# Designing a minibinder for glycoprotein 24A

The target is glycoprotein 24A from *Dictyostelium discoideum*.

Target sequence: MVDLKITLVNEDGESTISGKGHPLPAPLIFPPIYIFRFTQYQTEGKLWDKNEFQIKSGKIEFDGEEYDIPESKGTWSKDDEENAIDVNLHLFRPPEKFFPKN

Starting binder: GKKKKYARIVFLIKDKETGKYGQVQVDAEVESMEEIEKIIKKTALKLKDIIENKAAEVYLYVFLSKDENLENAKYIKFYSKEQLIKKFLN

Structure prediction before any mutation:
């Protein structure tokens, strides 16, 4: 069952990661970052070939809610101990629907 | 040996009863993940009573940069409360 999907568009086209996942609580740092952890996932597209990427546009779909990703940048990393992938996004505006207010 | 890098280690702590967040941040020059883990253990031991409190939610984030200015730091690792206790407080 897919409960988290991130679609990212860059120079090389559209890329996706989808599966079981959730946002991690946002650490209180500047510049702000927003981390989405996938514990079961499928990836498509060329963006994932690099650990760091520029984003022209995108979308986050979680728990029936959507957030349009503006022009931004991000990273991904793999946690081999937990067999998980973290997608980290540098967003100007918090995706408030997915992160409770402090 | 690895070249020196700069780590930012962030403990985010939420008190479930009040809903308030606290944060402890440690920035350090490091040469390895082993040095990062030693700093995590040292800090976690100082915060042990807080971390092991059943009313606390605890999240640990690790960032790494080649630059002294940690604005360019890359997120590299996360530990949940359970992982933190198991790995550093047992």
């Amino acid at each position: 069952m897919v409960d988290l999907k991130i679609t990212l568009v860059n120079e090389d086209g559209e890329s996706t990661i989808s599966g079981k996942g959730h946002p991690l609580p946002a650490p209180l740092i500047f510049p702000p970052i927003y981390i989405f952890r996938f514990t079961q996932y499928q990836t498509e597209g060329k963006l994932w070939d690099k650990n760091e990427f520029q984003i022209k546009s995108g979308k986050i779909e979680f728990d029936g809610e959507e957030y349009d990703i503006p022009e931004s940048k991000g990273t991904w990393s793999k946690d081999d101990e937990e067999n998980a992938i973290d997608v980290n996004l540098h967003l100007f505006r918090p995706p408030e629907k997915f992160f409770p207010k402090n | 040996g690895k070249k020196k890098k700069y780590a930012r280690i962030v403990f985010l702590i939420k008190d479930k009863e009040t809903g308030k967040y606290g944060q402890v941040q440690v920035d350090a020059e490091v040469e390895s993940m082993e040095e990062i883990e030693k700093i995590i253990k040292k800090t976690a031991l100082k915060l042990k009573d807080i971390i092991e409190n059943k009313a606390a939610e605890v999240y640990l984030y690790v960032f790494l940069s080649k630059d002294e200015n940690l604005e360019n730091a890359k997120y590299i690792k996360f530990y949940s409360k359970e992982q933190l206790i198991k790995k550093f407080l047992n």

All structures and outcomes here are computed predictions, untested by experiment.

## 1. p.Tyr21Gln/p.Lys74Arg

What do the binder replacements p.Tyr21Gln/p.Lys74Arg do to complex formation? It is predicted to be about unchanged, so the starting design remains the incumbent, our best so far. Arg74 keeps lysine's salt bridge to target Glu52 and also reaches target Asn51, Thr75 and the Trp76 backbone. Gln21 gives up tyrosine's contact with target Asn102, so gains and losses may cancel.

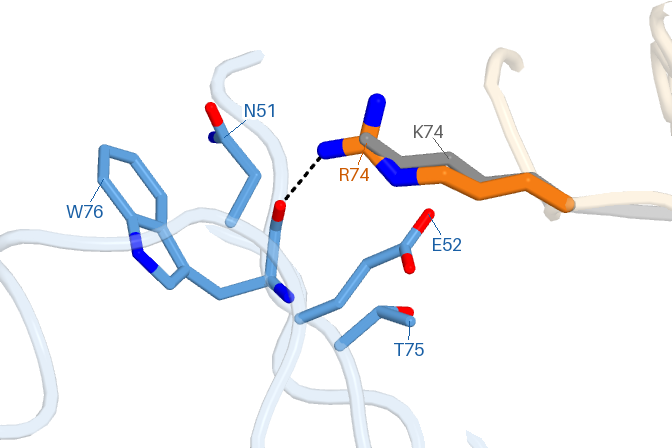
p.Lys74Arg, with the old side chain gray, the new one orange, and target Asn51, Glu52, Thr75 and Trp76 blue. Throughout, dashed lines are the polar contacts of just the one model drawn; the text counts only contacts that most of the models share.

## 2. p.Tyr59Val/p.Phe63Tyr/p.Glu71Thr

Would p.Tyr59Val/p.Phe63Tyr/p.Glu71Thr make the complex more or less stable? Less stable, by prediction, and the incumbent stays. Tyr63 still rests against target Ile29 and Ile33, but the shorter Val59 and Thr71 only graze target Pro25 and Pro31, respectively. Leaving those proline rings less covered may be the cost.

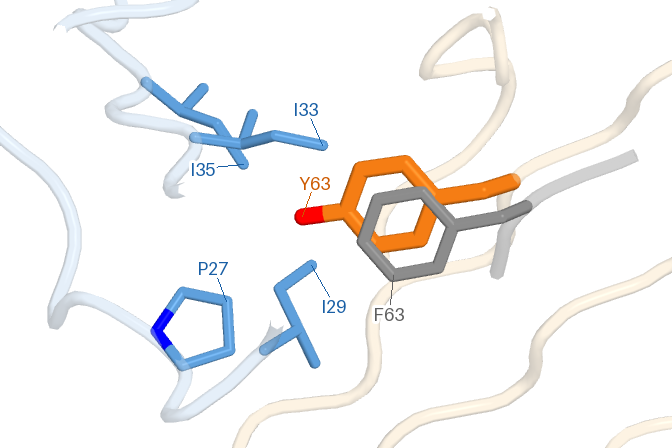
p.Phe63Tyr beside target Pro27, Ile29, Ile33 and Ile35.

## 3. p.Ala73Leu/p.Tyr75His

Does p.Ala73Leu/p.Tyr75His gain or lose affinity? It gains greatly in predicted affinity and becomes the incumbent. On the binder's fourth strand, His75 retains tyrosine's packing against target Ile35, Asp86 and Asn88, trading a hydrogen bond to Asp86 for one from its backbone to target Ser77. Leu73, in a loop, now brushes target Ile29 and Ile33, and binder Phe63 reaches target Pro27. Better nonpolar coverage may contribute, but neither replacement can be credited alone.

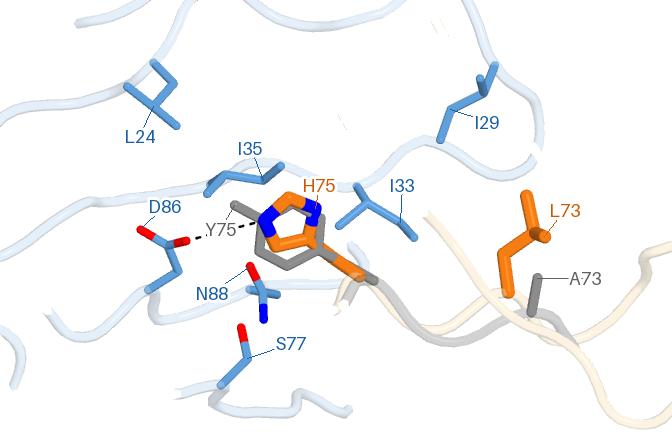
p.Ala73Leu/p.Tyr75His with target Ile29, Ile33, Ile35, Ser77, Asp86 and Asn88.

## 4. p.Tyr61Val/p.Phe63Gln

Does p.Tyr61Val/p.Phe63Gln give the target a stronger partner? No, a far weaker one is predicted, and we discard it. The incumbent's two third-strand rings cover target Leu24, Pro27, Ile29, Ile33 and Ile35, and Tyr61 hydrogen-bonds to the target's Pro25 backbone. The variant cannot be placed reliably on the target, suggesting that a small side chain and a polar one cannot cover this hydrophobic patch.

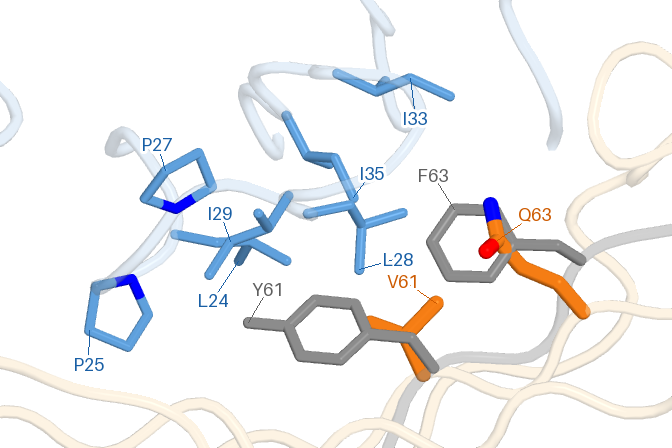
p.Tyr61Val/p.Phe63Gln with target Leu24, Pro25, Pro27, Ile29, Ile33 and Ile35.

## 5. p.Lys74Asn/p.Lys87Arg

Is binding tighter, looser or the same with p.Lys74Asn/p.Lys87Arg? About the same, as modelled, so the incumbent stays. Asn74 forfeits the salt bridge to target Glu52, while Arg87, on the second helix, preserves the one to target Glu81. The Glu52 pairing therefore looks dispensable.

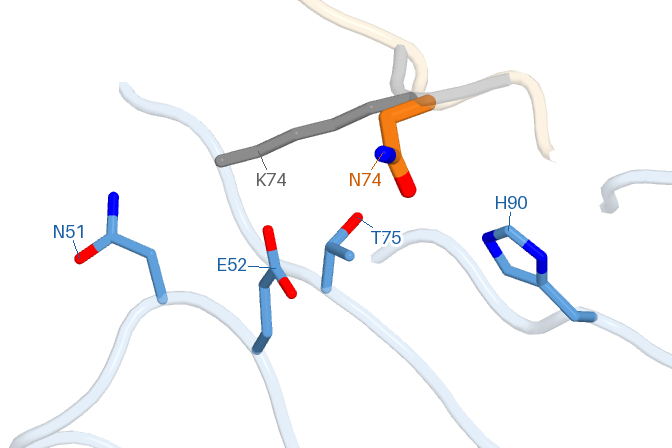
p.Lys74Asn near target Asn51, Glu52, Thr75 and His90.

## 6. p.Lys46Leu/p.Tyr59His

How does p.Lys46Leu/p.Tyr59His affect complex formation? It is predicted to be slightly favoured, and both replacements carry forward. His59 keeps a ring against target Pro25, while position 46, on the first helix, has no lasting target contact before or after. Binder Tyr21 adds a backbone hydrogen bond to target Asn102, but the replacements' own contacts do not explain the gain.

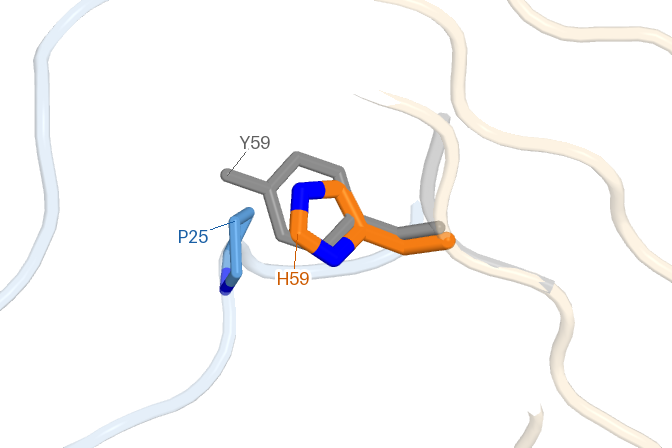
p.Tyr59His beside target Pro25.

## 7. p.Lys74His/p.His75Ile

Would the complex be more or less stable with p.Lys74His/p.His75Ile? Less stable in the prediction, so we keep the incumbent. His74 loses the salt bridge to target Glu52. Ile75 forms backbone hydrogen bonds to target Ser77 and Asn88 but no longer packs against Asn88. Since trial 5 tolerates losing that bridge, suspicion falls on Ile75, though binder Leu12 and Tyr21 also lose contacts.

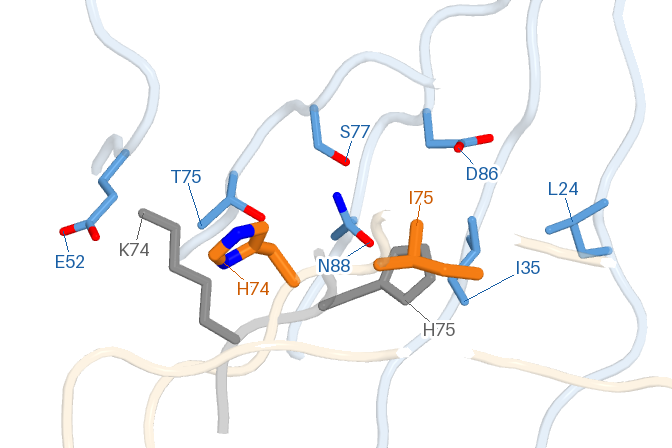
p.Lys74His/p.His75Ile with target Ile35, Glu52, Ser77, Asp86 and Asn88.

## 8. p.Gln23Glu/p.Leu73Ile/p.Gln83Arg

Is affinity gained or lost with p.Gln23Glu/p.Leu73Ile/p.Gln83Arg? Predicted affinity falls steeply, and the incumbent stands. Arg83 gains salt bridges to target Asp79, Glu81 and Glu82 but approaches the positive target Arg37. Glu23 keeps glutamine's hydrogen bond to the target's Leu28 backbone while bringing charge against nonpolar side chains, and Ile73 remains peripheral. Repulsion or charge burial could outweigh the new bridges.

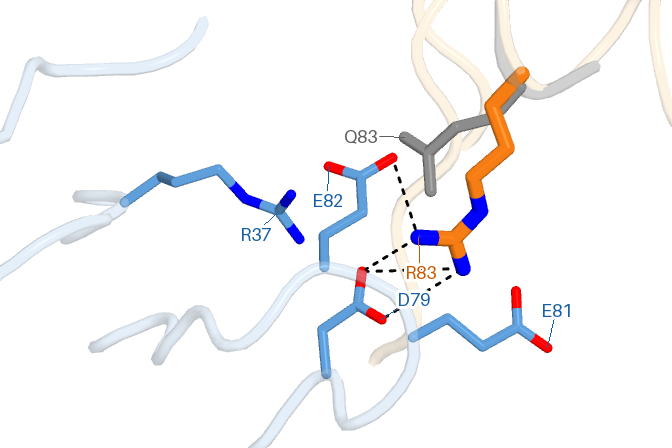
p.Gln83Arg among target Arg37, Asp79, Glu81 and Glu82.

## 9. p.Ile76Ser/p.Phe78Tyr/p.Gln83Ile

Does p.Ile76Ser/p.Phe78Tyr/p.Gln83Ile make a stronger partner? Yes, slightly stronger by computation, and it becomes the incumbent. Tyr78 lies against target Leu24 and Arg37, and Ile83 against target Glu82, just as their predecessors do. Ser76 drops a faint contact with target Ser77. These contacts leave the small gain unexplained.

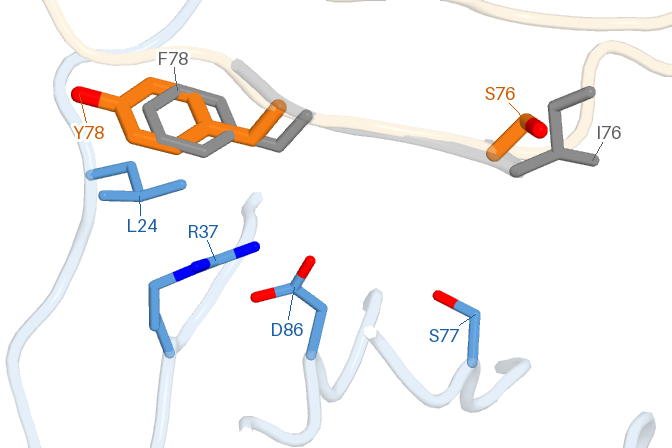
p.Ile76Ser/p.Phe78Tyr with target Leu24, Arg37, Ser77 and Asp86.

## 10. p.Glu52Leu/p.Leu73Ala

What happens to complex formation with p.Glu52Leu/p.Leu73Ala? It is predicted to be disfavoured, so neither replacement is kept. The binder's own position 52 makes no lasting target contact either way. Ala73 loses leucine's light contacts, and binder Phe63 leaves target Pro27. This mirrors trial 3 and hints that Leu73 helps, although Leu52 could share the blame.

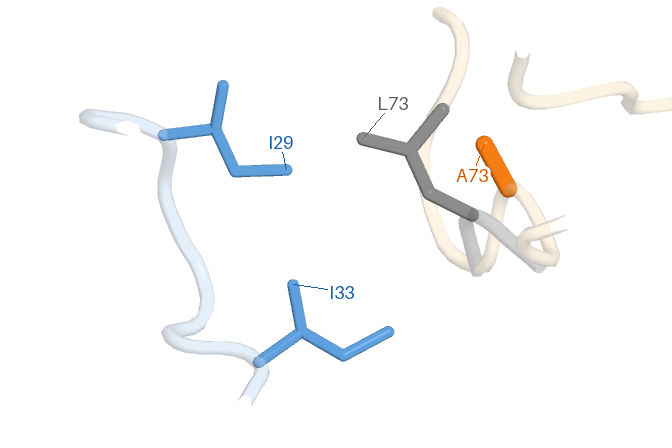
p.Leu73Ala near target Ile29 and Ile33.

## 11. p.His59Ile/p.Tyr78Pro

Would p.His59Ile/p.Tyr78Pro leave the complex more or less stable? Far less stable, as modelled, and the incumbent remains. Ile59 loses target Pro25. Pro78 still meets target Leu24 and Arg37, but proline lacks a backbone amide hydrogen and may distort the fourth strand. Consistent with that, neighbouring binder Lys77 loses its salt bridge to target Asp79.

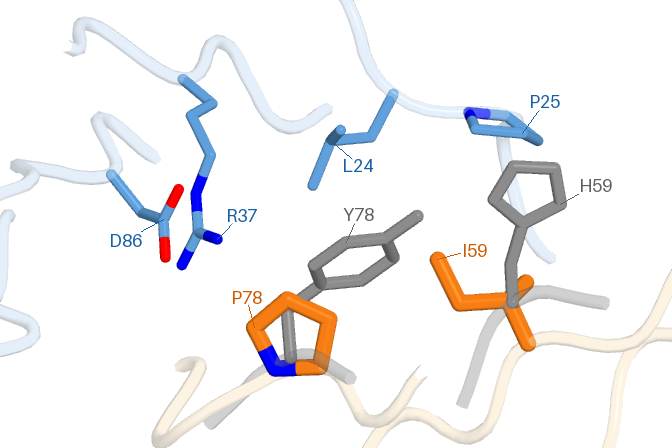
p.His59Ile/p.Tyr78Pro with target Leu24, Pro25, Arg37 and Asp86.

## 12. p.Tyr21His/p.His75Trp

Does p.Tyr21His/p.His75Trp gain or lose affinity? It loses predicted affinity and is set aside. His21 holds target Asn102 but gives up target Pro25. Trp75 abandons histidine's packing against target Ile35, Asp86 and Asn88 and merely skims Ser77, suggesting that its double ring is too bulky here.

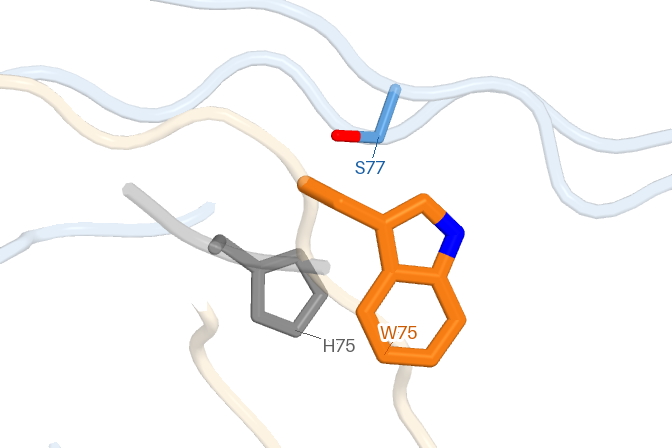
p.His75Trp near target Ser77, with the old binder overlaid on the new pose.

## 13. p.His59Met/p.Tyr61Glu/p.His75Tyr

Does p.His59Met/p.Tyr61Glu/p.His75Tyr offer the target a stronger partner? No, a much weaker one is expected, and the incumbent stays. No dependable bound arrangement emerges, so we can reason only from the old contacts. Glu61 would put charge where tyrosine covers target Leu24, Pro27 and Ile35. It is the likeliest culprit, since the starting design accommodates Tyr75, but Met59 also removes a ring from target Pro25.

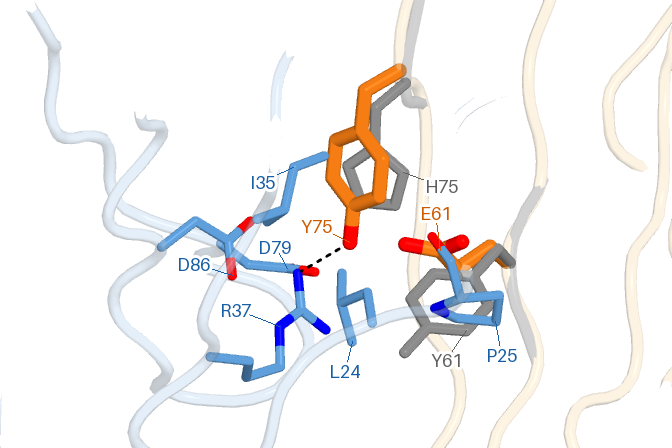
p.Tyr61Glu/p.His75Tyr with target Leu24, Pro25, Ile35 and Asp86, the old binder overlaid on the new pose.

## 14. p.Val10Phe/p.Lys77His

Tighter, looser or the same with p.Val10Phe/p.Lys77His? Predicted binding is far looser, and neither replacement is kept. His77, shorter than lysine and mostly neutral, loses the salt bridges to target Asp79 and Glu81. On the first strand, the larger Phe10 presses against target Pro27 and Leu28, while binder Gln23 loses its hold on Leu28. Lost charge pairing, crowding or both may be responsible.

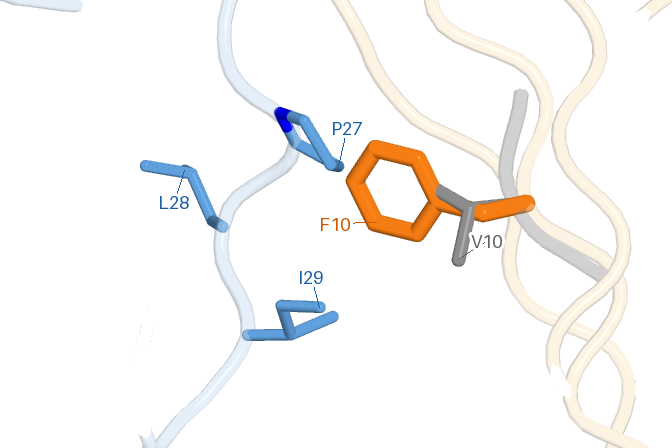
p.Val10Phe beside target Pro27, Leu28 and Ile29.

## What does this target want?

The best design comes from trial 9. It carries p.Lys46Leu/p.Tyr59His/p.Ala73Leu/p.Tyr75His/p.Ile76Ser/p.Phe78Tyr/p.Gln83Ile, and its confidently modelled interface is predicted to be far better than the starting one.

Final binder: GKKKKYARIVFLIKDKETGKYGQVQVDAEVESMEEIEKIIKKTALLLKDIIENKAAEVHLYVFLSKDENLENLKHSKYYSKEILIKKFLN

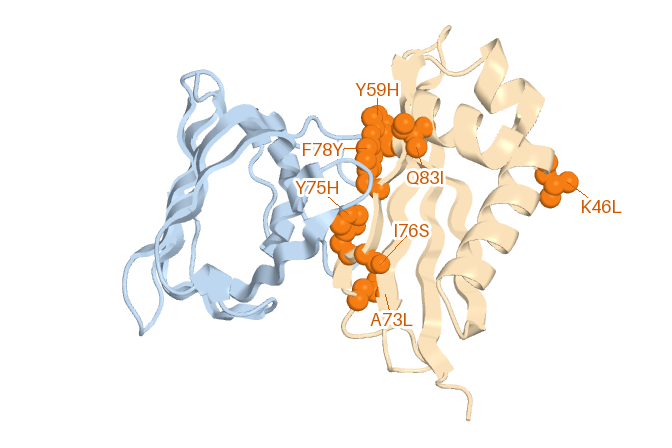
The final complex, with the target pale blue, the binder pale orange and side chains that differ from the start as orange spheres.

The predictions favour aromatic rings at binder positions 61 and 63 over the target's hydrophobic patch, with further rings at 59 against target Pro25 and at 78 against target Leu24 and Arg37. They favour histidine at 75 together with leucine at 73, neutral glutamine at 23 for the target's Leu28 backbone, and positive charge at 77 and 87 facing its acidic Asp79 and Glu81 region. Binder position 74 appears more forgiving.

They disfavour variants with acidic residues against the hydrophobic patch, small branched residues at 59, bulky rings at 10, tryptophan or isoleucine at 75, proline at 78, or arginine at 83. Because every trial combines replacements, each of these preferences remains an inference.